Designing a minibinder against a DUF6508 domain-containing protein

The target is a DUF6508 domain-containing protein from Evansella.

Target sequence: MKNIKEVISYLKYFEDEYRTFYHWDPHERSSEGNIKLSYPKYDDRLNCFINAIYKSGLLMDDYAAHYKGGFTGLTPEKISAADIKELRGMLTFIIRAERFSEGSWAHAAKDKLFYYILKRLNELYKKKK

Starting binder sequence: GKSGRVFAVVIRKVKENFYVAEVYEITPGSAKLKMEARFNVLPGFTEKEIFADVFMRAKRHFLENFGDEIN

Computed backbone of the complex, before any changes:
């Protein structure tokens, strides 16, 4: 795995409780009857974080073999106890969830799921020295 | 869908990992825009994978928003 320190450096970004991670551009319907769908406009740093995750090699194709809990299973207690494979599975689940529920990355940022995952990753990274 | 109505999806890259899908209704001599959708795309997908992903997501939203009209 590469650039783990860069990924972990986002702890400060996600720790900030007053930070705006995204906003919804609203749904619009024109007078002609066509629609422009709402979508989550992500903060540029959040997009950089997603790219850093990809470049790190933390994502795994078989993530469901290691984590099956969905969003409801992503509690601080479960995350803080995860081993590296389960943690990578949790992270991959969140990253891929955007395809099926736009705004999943924003949810993870707002509810501190990325923060808790990075905090646990940092603990595991330090132990592997 | 109930009628021989034809829809086309035009997909274009706006910037790295950000794509727009436009759904048009096609009639003889005309293409009328019905829906525009903007998608954040996972890093690391090939262009083929991105098109499949964006097409699937656009189709899902289109059916959710226009399914009653096209049955």
């Amino acid at each position: 795995m590469k650039n783990i320190k860069e990924v972990i450096s986002y702890l400060k970004y996600f720790e900030d409780e007053y930070r705006t991670f995204y906003h919804w551009d609203p749904h619009e319907r024109s007078s002609e009857g066509n629609i422009k769908l709402s979508y989550p406009k992500y903060d540029d740093r959040l997009n950089c974080f997603i790219n850093a995750i990809y470049k790190s090699g933390l994502l795994m194709d078989d993530y469901a073999a290691h984590y099956k809990g969905g969003f409801t299973g992503l509690t601080p207690e479960k995350i803080s106890a995860a081993d590296i494979k389960e943690l990578r599975g949790m992270l991959t689940f969140i990253i891929r969830a955007e395809r099926f529920s736009e705004g999943s990355w924003a949810h993870a940022a707002k509810d501190k799921l990325f923060y808790y995952i990075l905090k646990r990753l940092n603990e595991l990274y330090k132990k592997k020295k | 869908g109930k009628s021989g109505r034809v829809f086309a999806v035009v997909i274009r890259k706006v910037k790295e990992n950000f794509y727009v899908a436009e759904v048009y209704e096609i009639t003889p001599g005309s293409a009328k825009l019905k829906m525009e959708a903007r998608f954040n795309v996972l890093p690391g997908f090939t262009e083929k994978e991105i098109f499949a992903d964006v097409f699937m997501r656009a189709k899902r939203h289109f059916l959710e928003n226009f399914g009653d009209e096209i049955n």

Every structure and outcome here reflects how a structure prediction model sees the interface, and none comes from a laboratory measurement.

Trial 1. F18V+M35H+L42D+G44E is strongly disfavored by the calculation compared with the starting design. The variant has no reliable placement, so only the old contacts offer clues. The binder's loop residue Leu42 sits against target Ile95, Arg96, Arg99 and Trp105, and a short, charged aspartate may replace that packing poorly. Binder Phe18 and Met35 also touch the target, so the cause remains open.

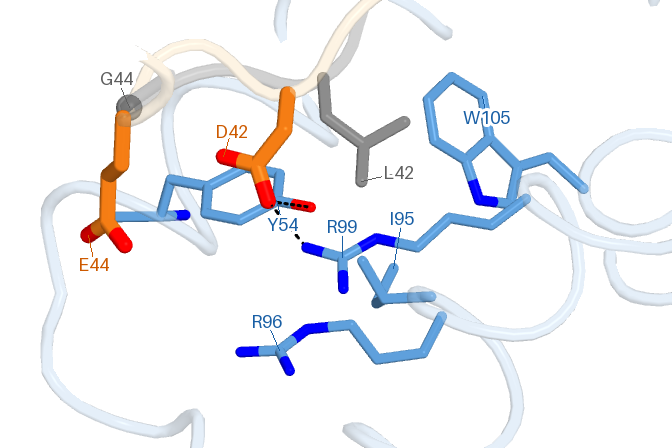
L42D and G44E near target Tyr54, Ile95, Arg96, Arg99 and Trp105, with old side chains gray, new ones orange and target residues blue. The close-ups each come from a single predicted structure, whose polar contacts are dashed; some don't hold up in repeat predictions, and the text doesn't count them.

Trial 2. M35F+E36H+A37L+M56V brings a large predicted loss. Three substitutions fall in the binder's third strand, where Glu36 pairs backbone to backbone with target Ile35 and Leu37, and Met35 and Ala37 rest on that same leucine. Bulkier side chains might crowd the pairing, but there is no trustworthy pose to check.

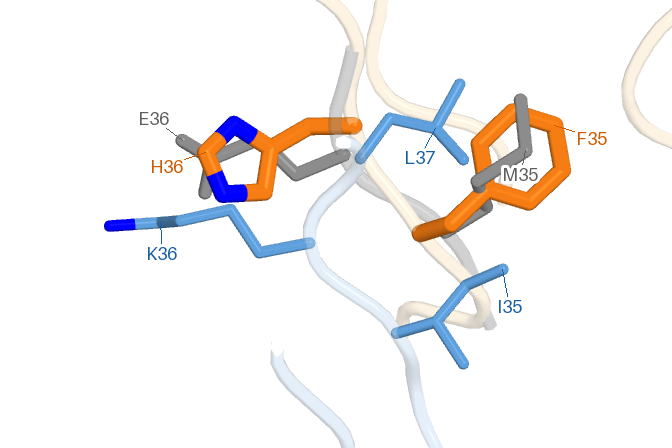
E36H and M35F overlaid on the earlier design's pose, with target Ile35, Lys36 and Leu37.

Trial 3. N17Q+E25D+T27S+R38Y is favored by the calculation and becomes the parent sequence. On the binder's third strand, Tyr38 keeps arginine's packing against target Lys36 and Tyr39. It gives up a salt bridge to target Asp25 and a hydrogen bond to the Leu37 backbone, but removes a positive charge beside Lys36, possibly a worthwhile trade. Binder Gln17 preserves a hydrogen bond to target Asn51, while binder positions 25 and 27 make no lasting contact.

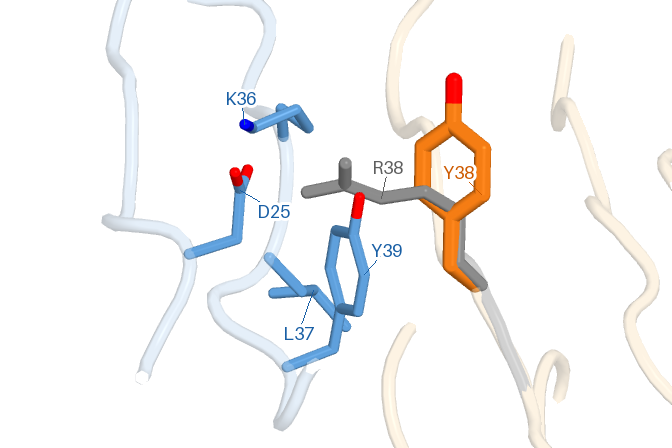
R38Y with target Asp25, Lys36, Leu37 and Tyr39.

Trial 4. With E36R+G44R+H61Y+F66L, the modelled interaction gets much weaker. No dependable pose emerges. Arginine at binder position 36 may be repelled by target Lys36. The helix substitutions also put at risk binder His61's hydrogen bond to target Glu102 and binder Phe66's packing against target Ile35.

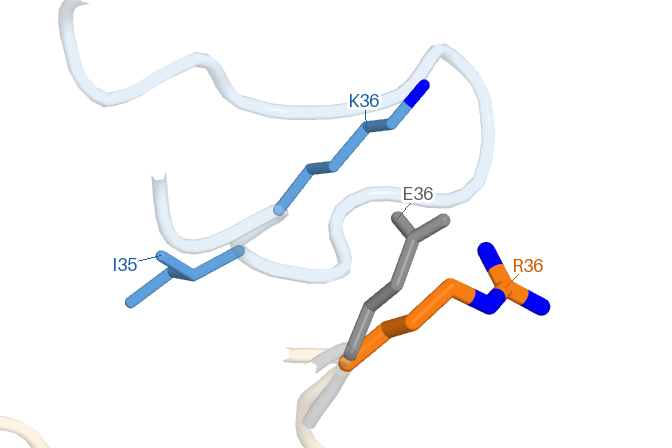
E36R beside target Ile35 and Lys36.

Trial 5. The predicted effect of M35L+Y38R is negative. Binder Leu35 covers target Ile35 and Leu37 as methionine does. Binder Arg38 regains its salt bridge to target Asp25, but again sits near the positive Lys36. This fits a preference for neutral tyrosine, although the two substitutions are not separated.

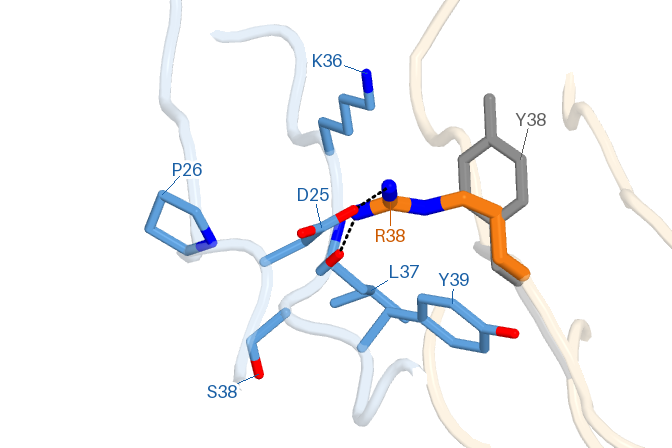
Y38R among target residues including Asp25, Lys36, Leu37 and Tyr39.

Trial 6. P43I+N65W produces a large predicted loss. The binder's loop residue Pro43 lies against target Ile50, Asn51 and Tyr54. Isoleucine misses Ile50, and neighboring binder Leu42 loses target Arg96. Trp65 on the binder helix reaches target His27 and Leu37 as well as Ile35, yet the design still suffers, perhaps because the loop needs proline's rigid ring.

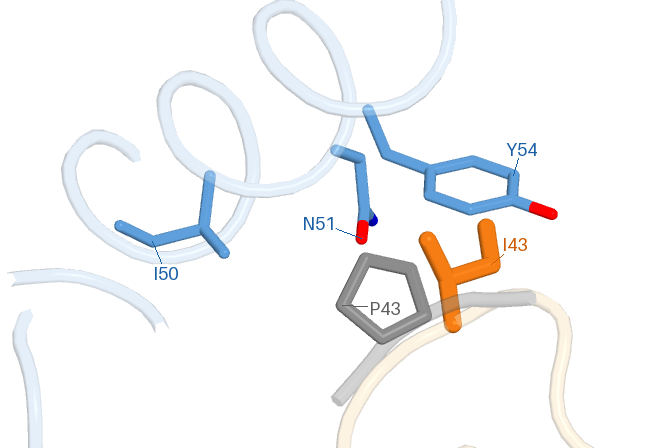
P43I with target Ile50, Asn51 and Tyr54.

Trial 7. Y38L+F39N+P43Y+G44F is heavily disfavored by the calculation. The binder cannot be placed with confidence. Its third strand loses aromatic rings that lie against target Lys36, Tyr39 and Glu102, while its loop exchanges proline and glycine for bulky rings. Either lost packing or an altered turn could be responsible.

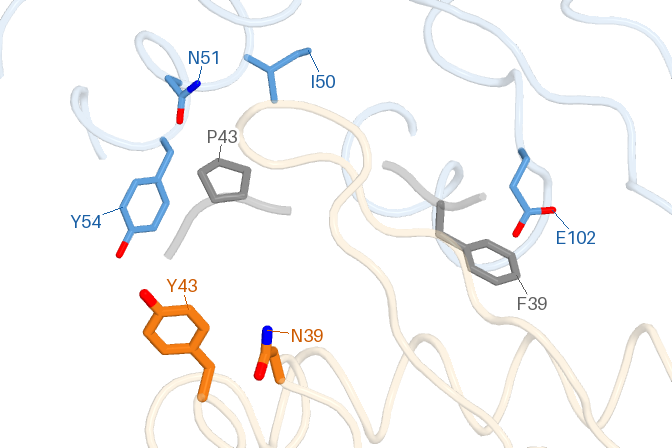
P43Y and F39N overlaid on the earlier design's pose, with target Ile50, Asn51, Tyr54 and Glu102.

Trial 8. V20A+F45M gives a predicted gain, and both substitutions join the parent sequence. Binder position 20, on the second strand, has no persistent target contact before or after, and loop residue Met45 drops phenylalanine's packing against target Arg99. Nearby, binder Leu42 picks up target Ile95, while binder Pro43 loses target Asn51. These contacts do not clearly explain the improvement.

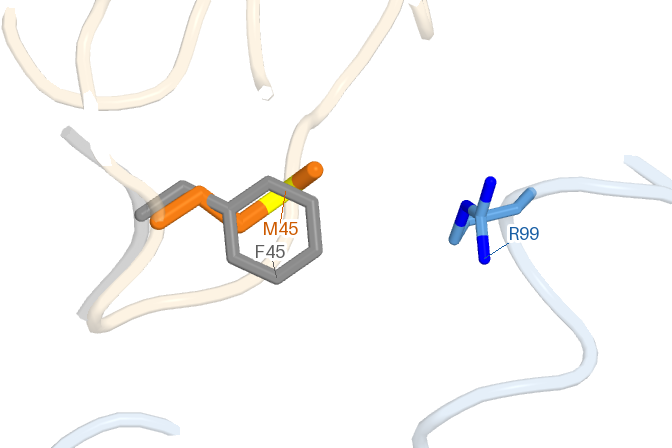
F45M near target Arg99.

Trial 9. P43T+F66S makes the modelled interaction much weaker. Binder Thr43 forms a hydrogen bond to target Asn51 but leaves Ile50. On the helix, small, polar Ser66 no longer reaches target Ile35, and binder Met35 and Asn65 lose it too. The new hydrogen bond seems a poor exchange for covering these hydrophobic side chains.

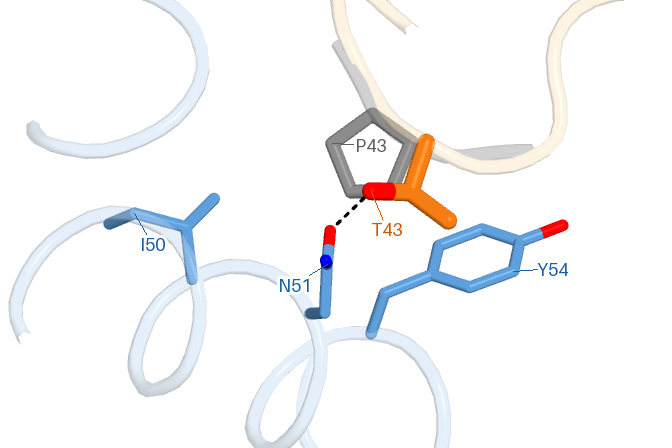
P43T with target Ile50, Asn51 and Tyr54.

Trial 10. For Q17N+M35L, the predicted effect is negative. The shorter Asn17 in the binder loop only grazes target Asn51, where glutamine makes a hydrogen bond, and binder Asn40 loses its bond to the backbone of target Pro40. Binder Leu35 retains methionine's partners, so the lost polar contacts are the likelier explanation.

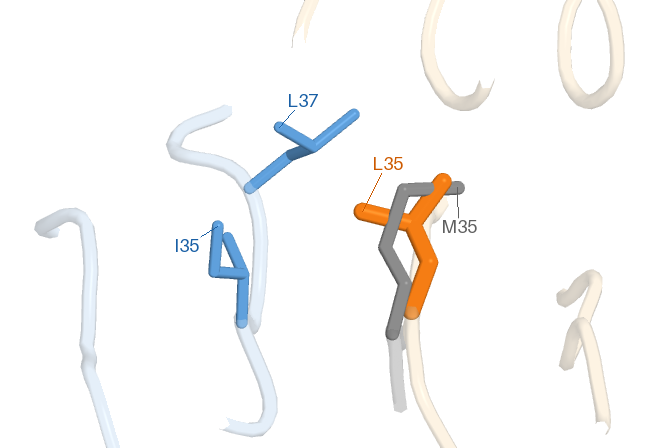
M35L beside target Ile35 and Leu37.

Trial 11. K15S+R60A is disfavored by the calculation. Alanine removes the salt bridge from binder helix residue Arg60 to target Glu102, and binder Arg57 stops packing against that glutamate. Lys15, on the binder's first strand, has only a glancing contact with target Asp44 to lose, which suggests the helix change matters more.

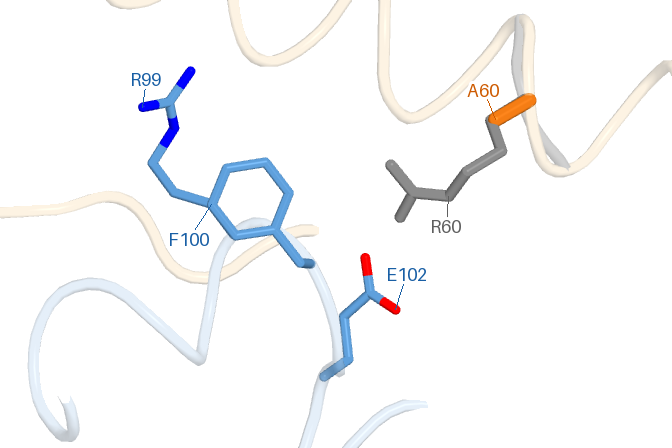
R60A with target Arg99, Phe100 and Glu102.

Trial 12. F18Y+E36K leads to a large predicted loss. Binder Lys36 keeps the strand's backbone pairing but no longer packs against the target's own Lys36, plausibly because like charges repel. On the binder's second strand, Tyr18 trades packing against target Tyr39 for a hydrogen bond to its backbone and contact with Lys41. Despite other new contacts, binder Tyr38 also loses target Tyr39, and binder Met35 loses target Ile35.

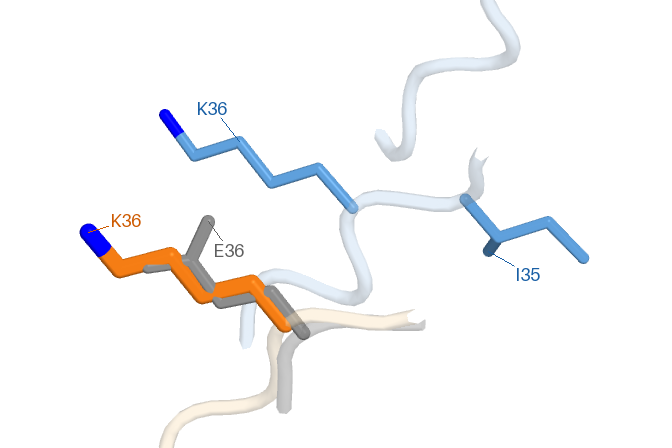
E36K beside target Ile35 and Lys36.

Trial 13. M35L+E64K leaves the modelled interaction essentially unchanged, and the parent sequence stays. Binder Leu35 again covers target Ile35 and Leu37, while helix position 64 makes no stable contact with either charge. Leucine therefore looks tolerable, which points toward Y38R and Q17N as the sources of the losses in trials 5 and 10.

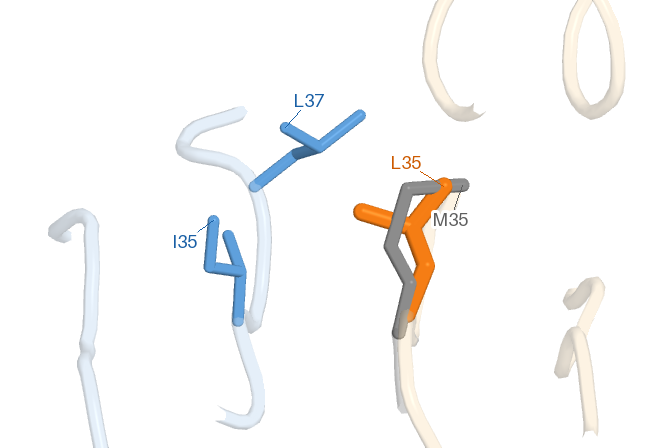
M35L with target Ile35 and Leu37.

Trial 14. The predicted effect of L42Y+R57N is strongly negative. In the binder loop, Tyr42 touches target Trp105 but loses Ile95. On the binder helix, Asn57 keeps a hydrogen bond to the backbone of target Arg99, but lacks arginine's packing, its bond to the Glu98 backbone and its salt bridge to Glu102. A short, neutral side chain probably cannot span that network.

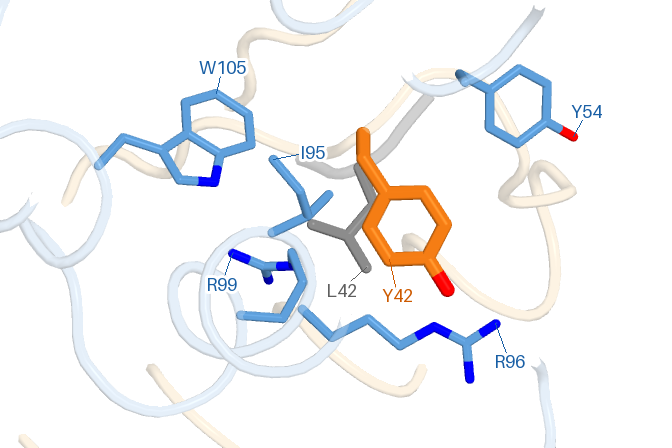
L42Y among target Tyr54, Ile95, Arg96, Arg99 and Trp105.

Trial 15. Q17D+V41A+M56K+R57K is strongly disfavored by the calculation. The binder shifts, and of arginine's contacts its Lys57 retains only the bond to the target Arg99 backbone. Binder Asp17 loses the hydrogen bond to target Asn51, and binder Arg60 its salt bridge to target Glu102. Positive charge alone may not replace arginine's branched hydrogen-bonding group, though the accompanying substitutions cloud that reading.

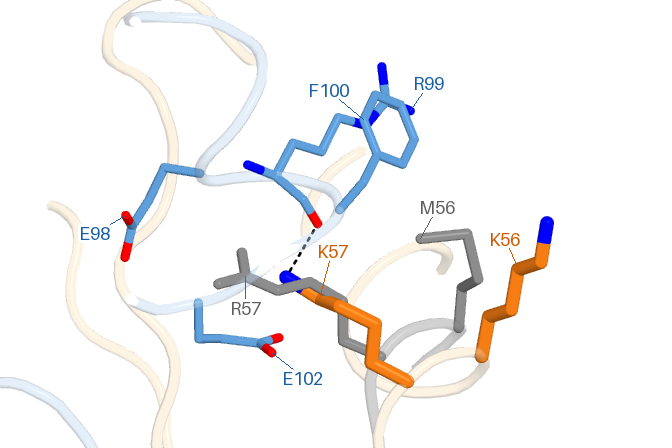
R57K and M56K with target Glu98, Arg99, Phe100 and Glu102.

Trial 16. With E36W+G44F, the modelled interaction gets weaker. Binder Trp36 preserves the strand pairing and lies against target Asn34, Ile35 and Lys36, while loop residue Phe44 reaches target Tyr54 and Lys55. Binder Leu42, however, loses target Arg96. The added packing may be outweighed by losing glutamate's charge or glycine's backbone freedom.

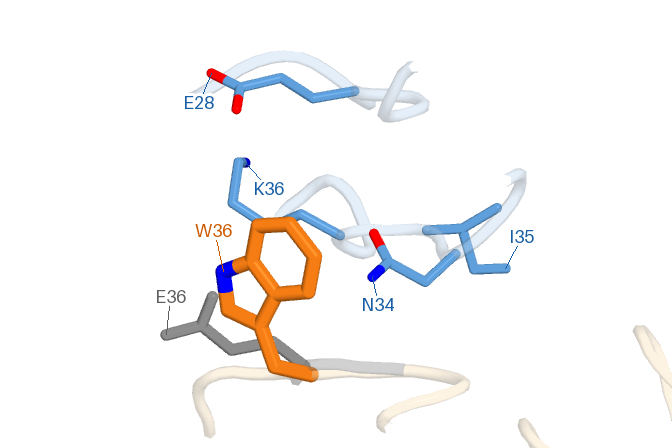
E36W with target Glu28, Asn34, Ile35 and Lys36.

Trial 17. K15L+L33M+L42H+R60M results in a large predicted loss. No convincing placement is found. Binder His42 brings a polar ring to the site where leucine meets target Ile95, Arg96 and Arg99, and neutral Met60 cannot form a salt bridge with target Glu102. Both are plausible contributors.

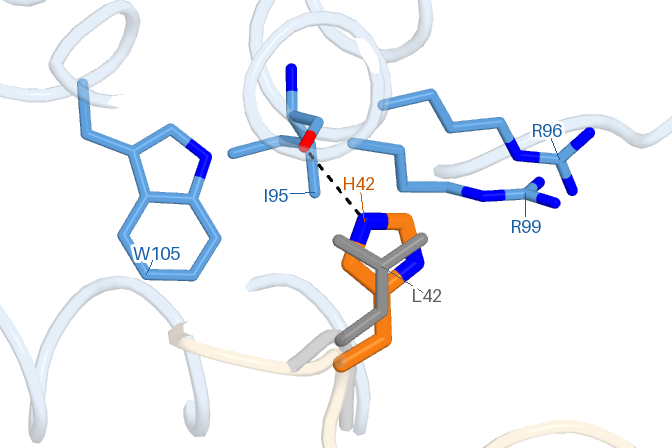
L42H near target Ile95, Arg96, Arg99 and Trp105.

Trial 18. L33V+F39Y has a negative predicted effect. In the binder's third strand, Val33 loses leucine's backbone hydrogen bond to target Asn34, while Tyr39 rests against target Glu102 as phenylalanine does. Valine's branching close to the backbone might nudge the strand, though a cost from tyrosine's hydroxyl cannot be excluded.

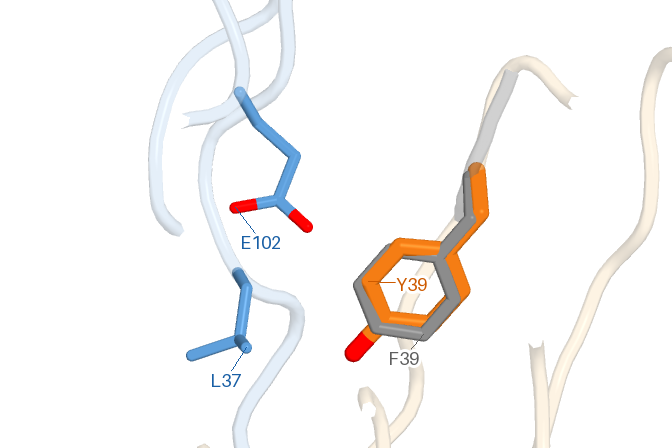
F39Y with target Leu37 and Glu102.

Trial 19. K15R+L33E+N40D+R57D makes the modelled interaction far weaker. The resulting pose is too uncertain to read. Binder Asp57 replaces a salt-bridge partner of target Glu102 with a like charge, which probably repels it. Binder Asp40 also lacks the amide that likely lets asparagine donate a hydrogen bond to the backbone of target Pro40.

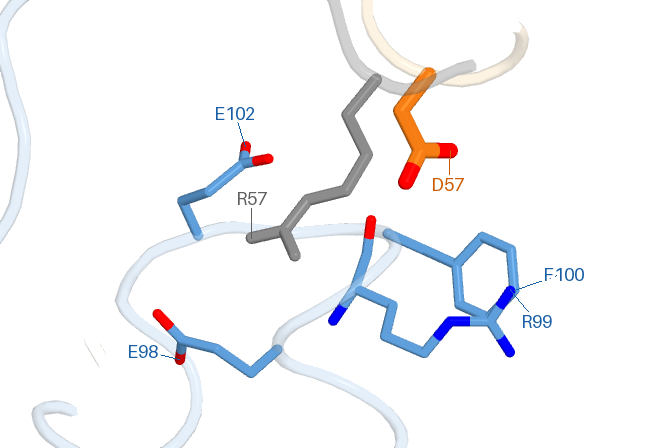
R57D overlaid on the earlier design's pose, with target Glu98, Arg99, Phe100 and Glu102.

The best design overall comes from trial 8. It carries N17Q+V20A+E25D+T27S+R38Y+F45M, shows a large predicted gain over the start and has a confidently modelled interface.

Final binder sequence: GKSGRVFAVVIRKVKEQFYAAEVYDISPGSAKLKMEAYFNVLPGMTEKEIFADVFMRAKRHFLENFGDEIN

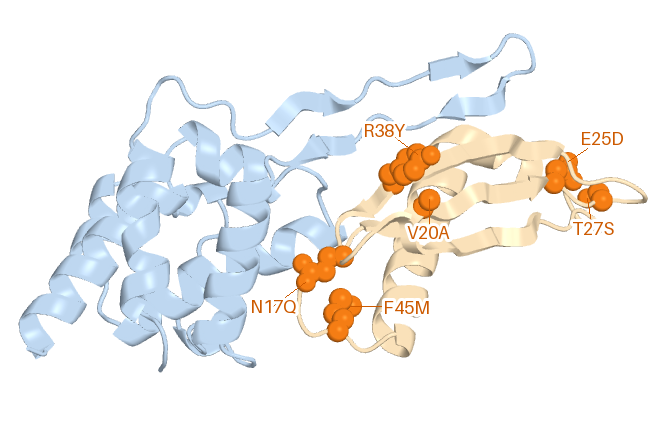
The whole final complex, with the target pale blue, the binder pale orange and side chains that differ from the start as orange spheres.

The predictions favor a binder whose third strand pairs with the backbone of target Ile35 and Leu37, while binder Met35, Ala37, His61, Asn65 and Phe66 cover those hydrophobic side chains. Leucine appears acceptable at binder position 35. Beside target Lys36, the preferred binder residues are an acidic Glu36 and a neutral, aromatic Tyr38, which joins Phe18 against target Tyr39.

In the binder loop, the calculations favor aliphatic Leu42 against target Ile95, Arg96 and Arg99, rigid Pro43 against target Ile50 and Tyr54, and a small Gly44. The binder's Gln17 and Asn40 amides supply hydrogen bonds to target Asn51 and the Pro40 backbone. Its helix supplies complementary charges: Asp53 for target Arg99, and Arg57 and Arg60 for target Glu102.

Because every trial combines substitutions, these preferences are inferences. The predictions argue against positive charge beside target Lys36, shorter replacements for binder Arg57 and Arg60, and polar or bulky substitutions at binder positions 42 to 44, even when they add contacts.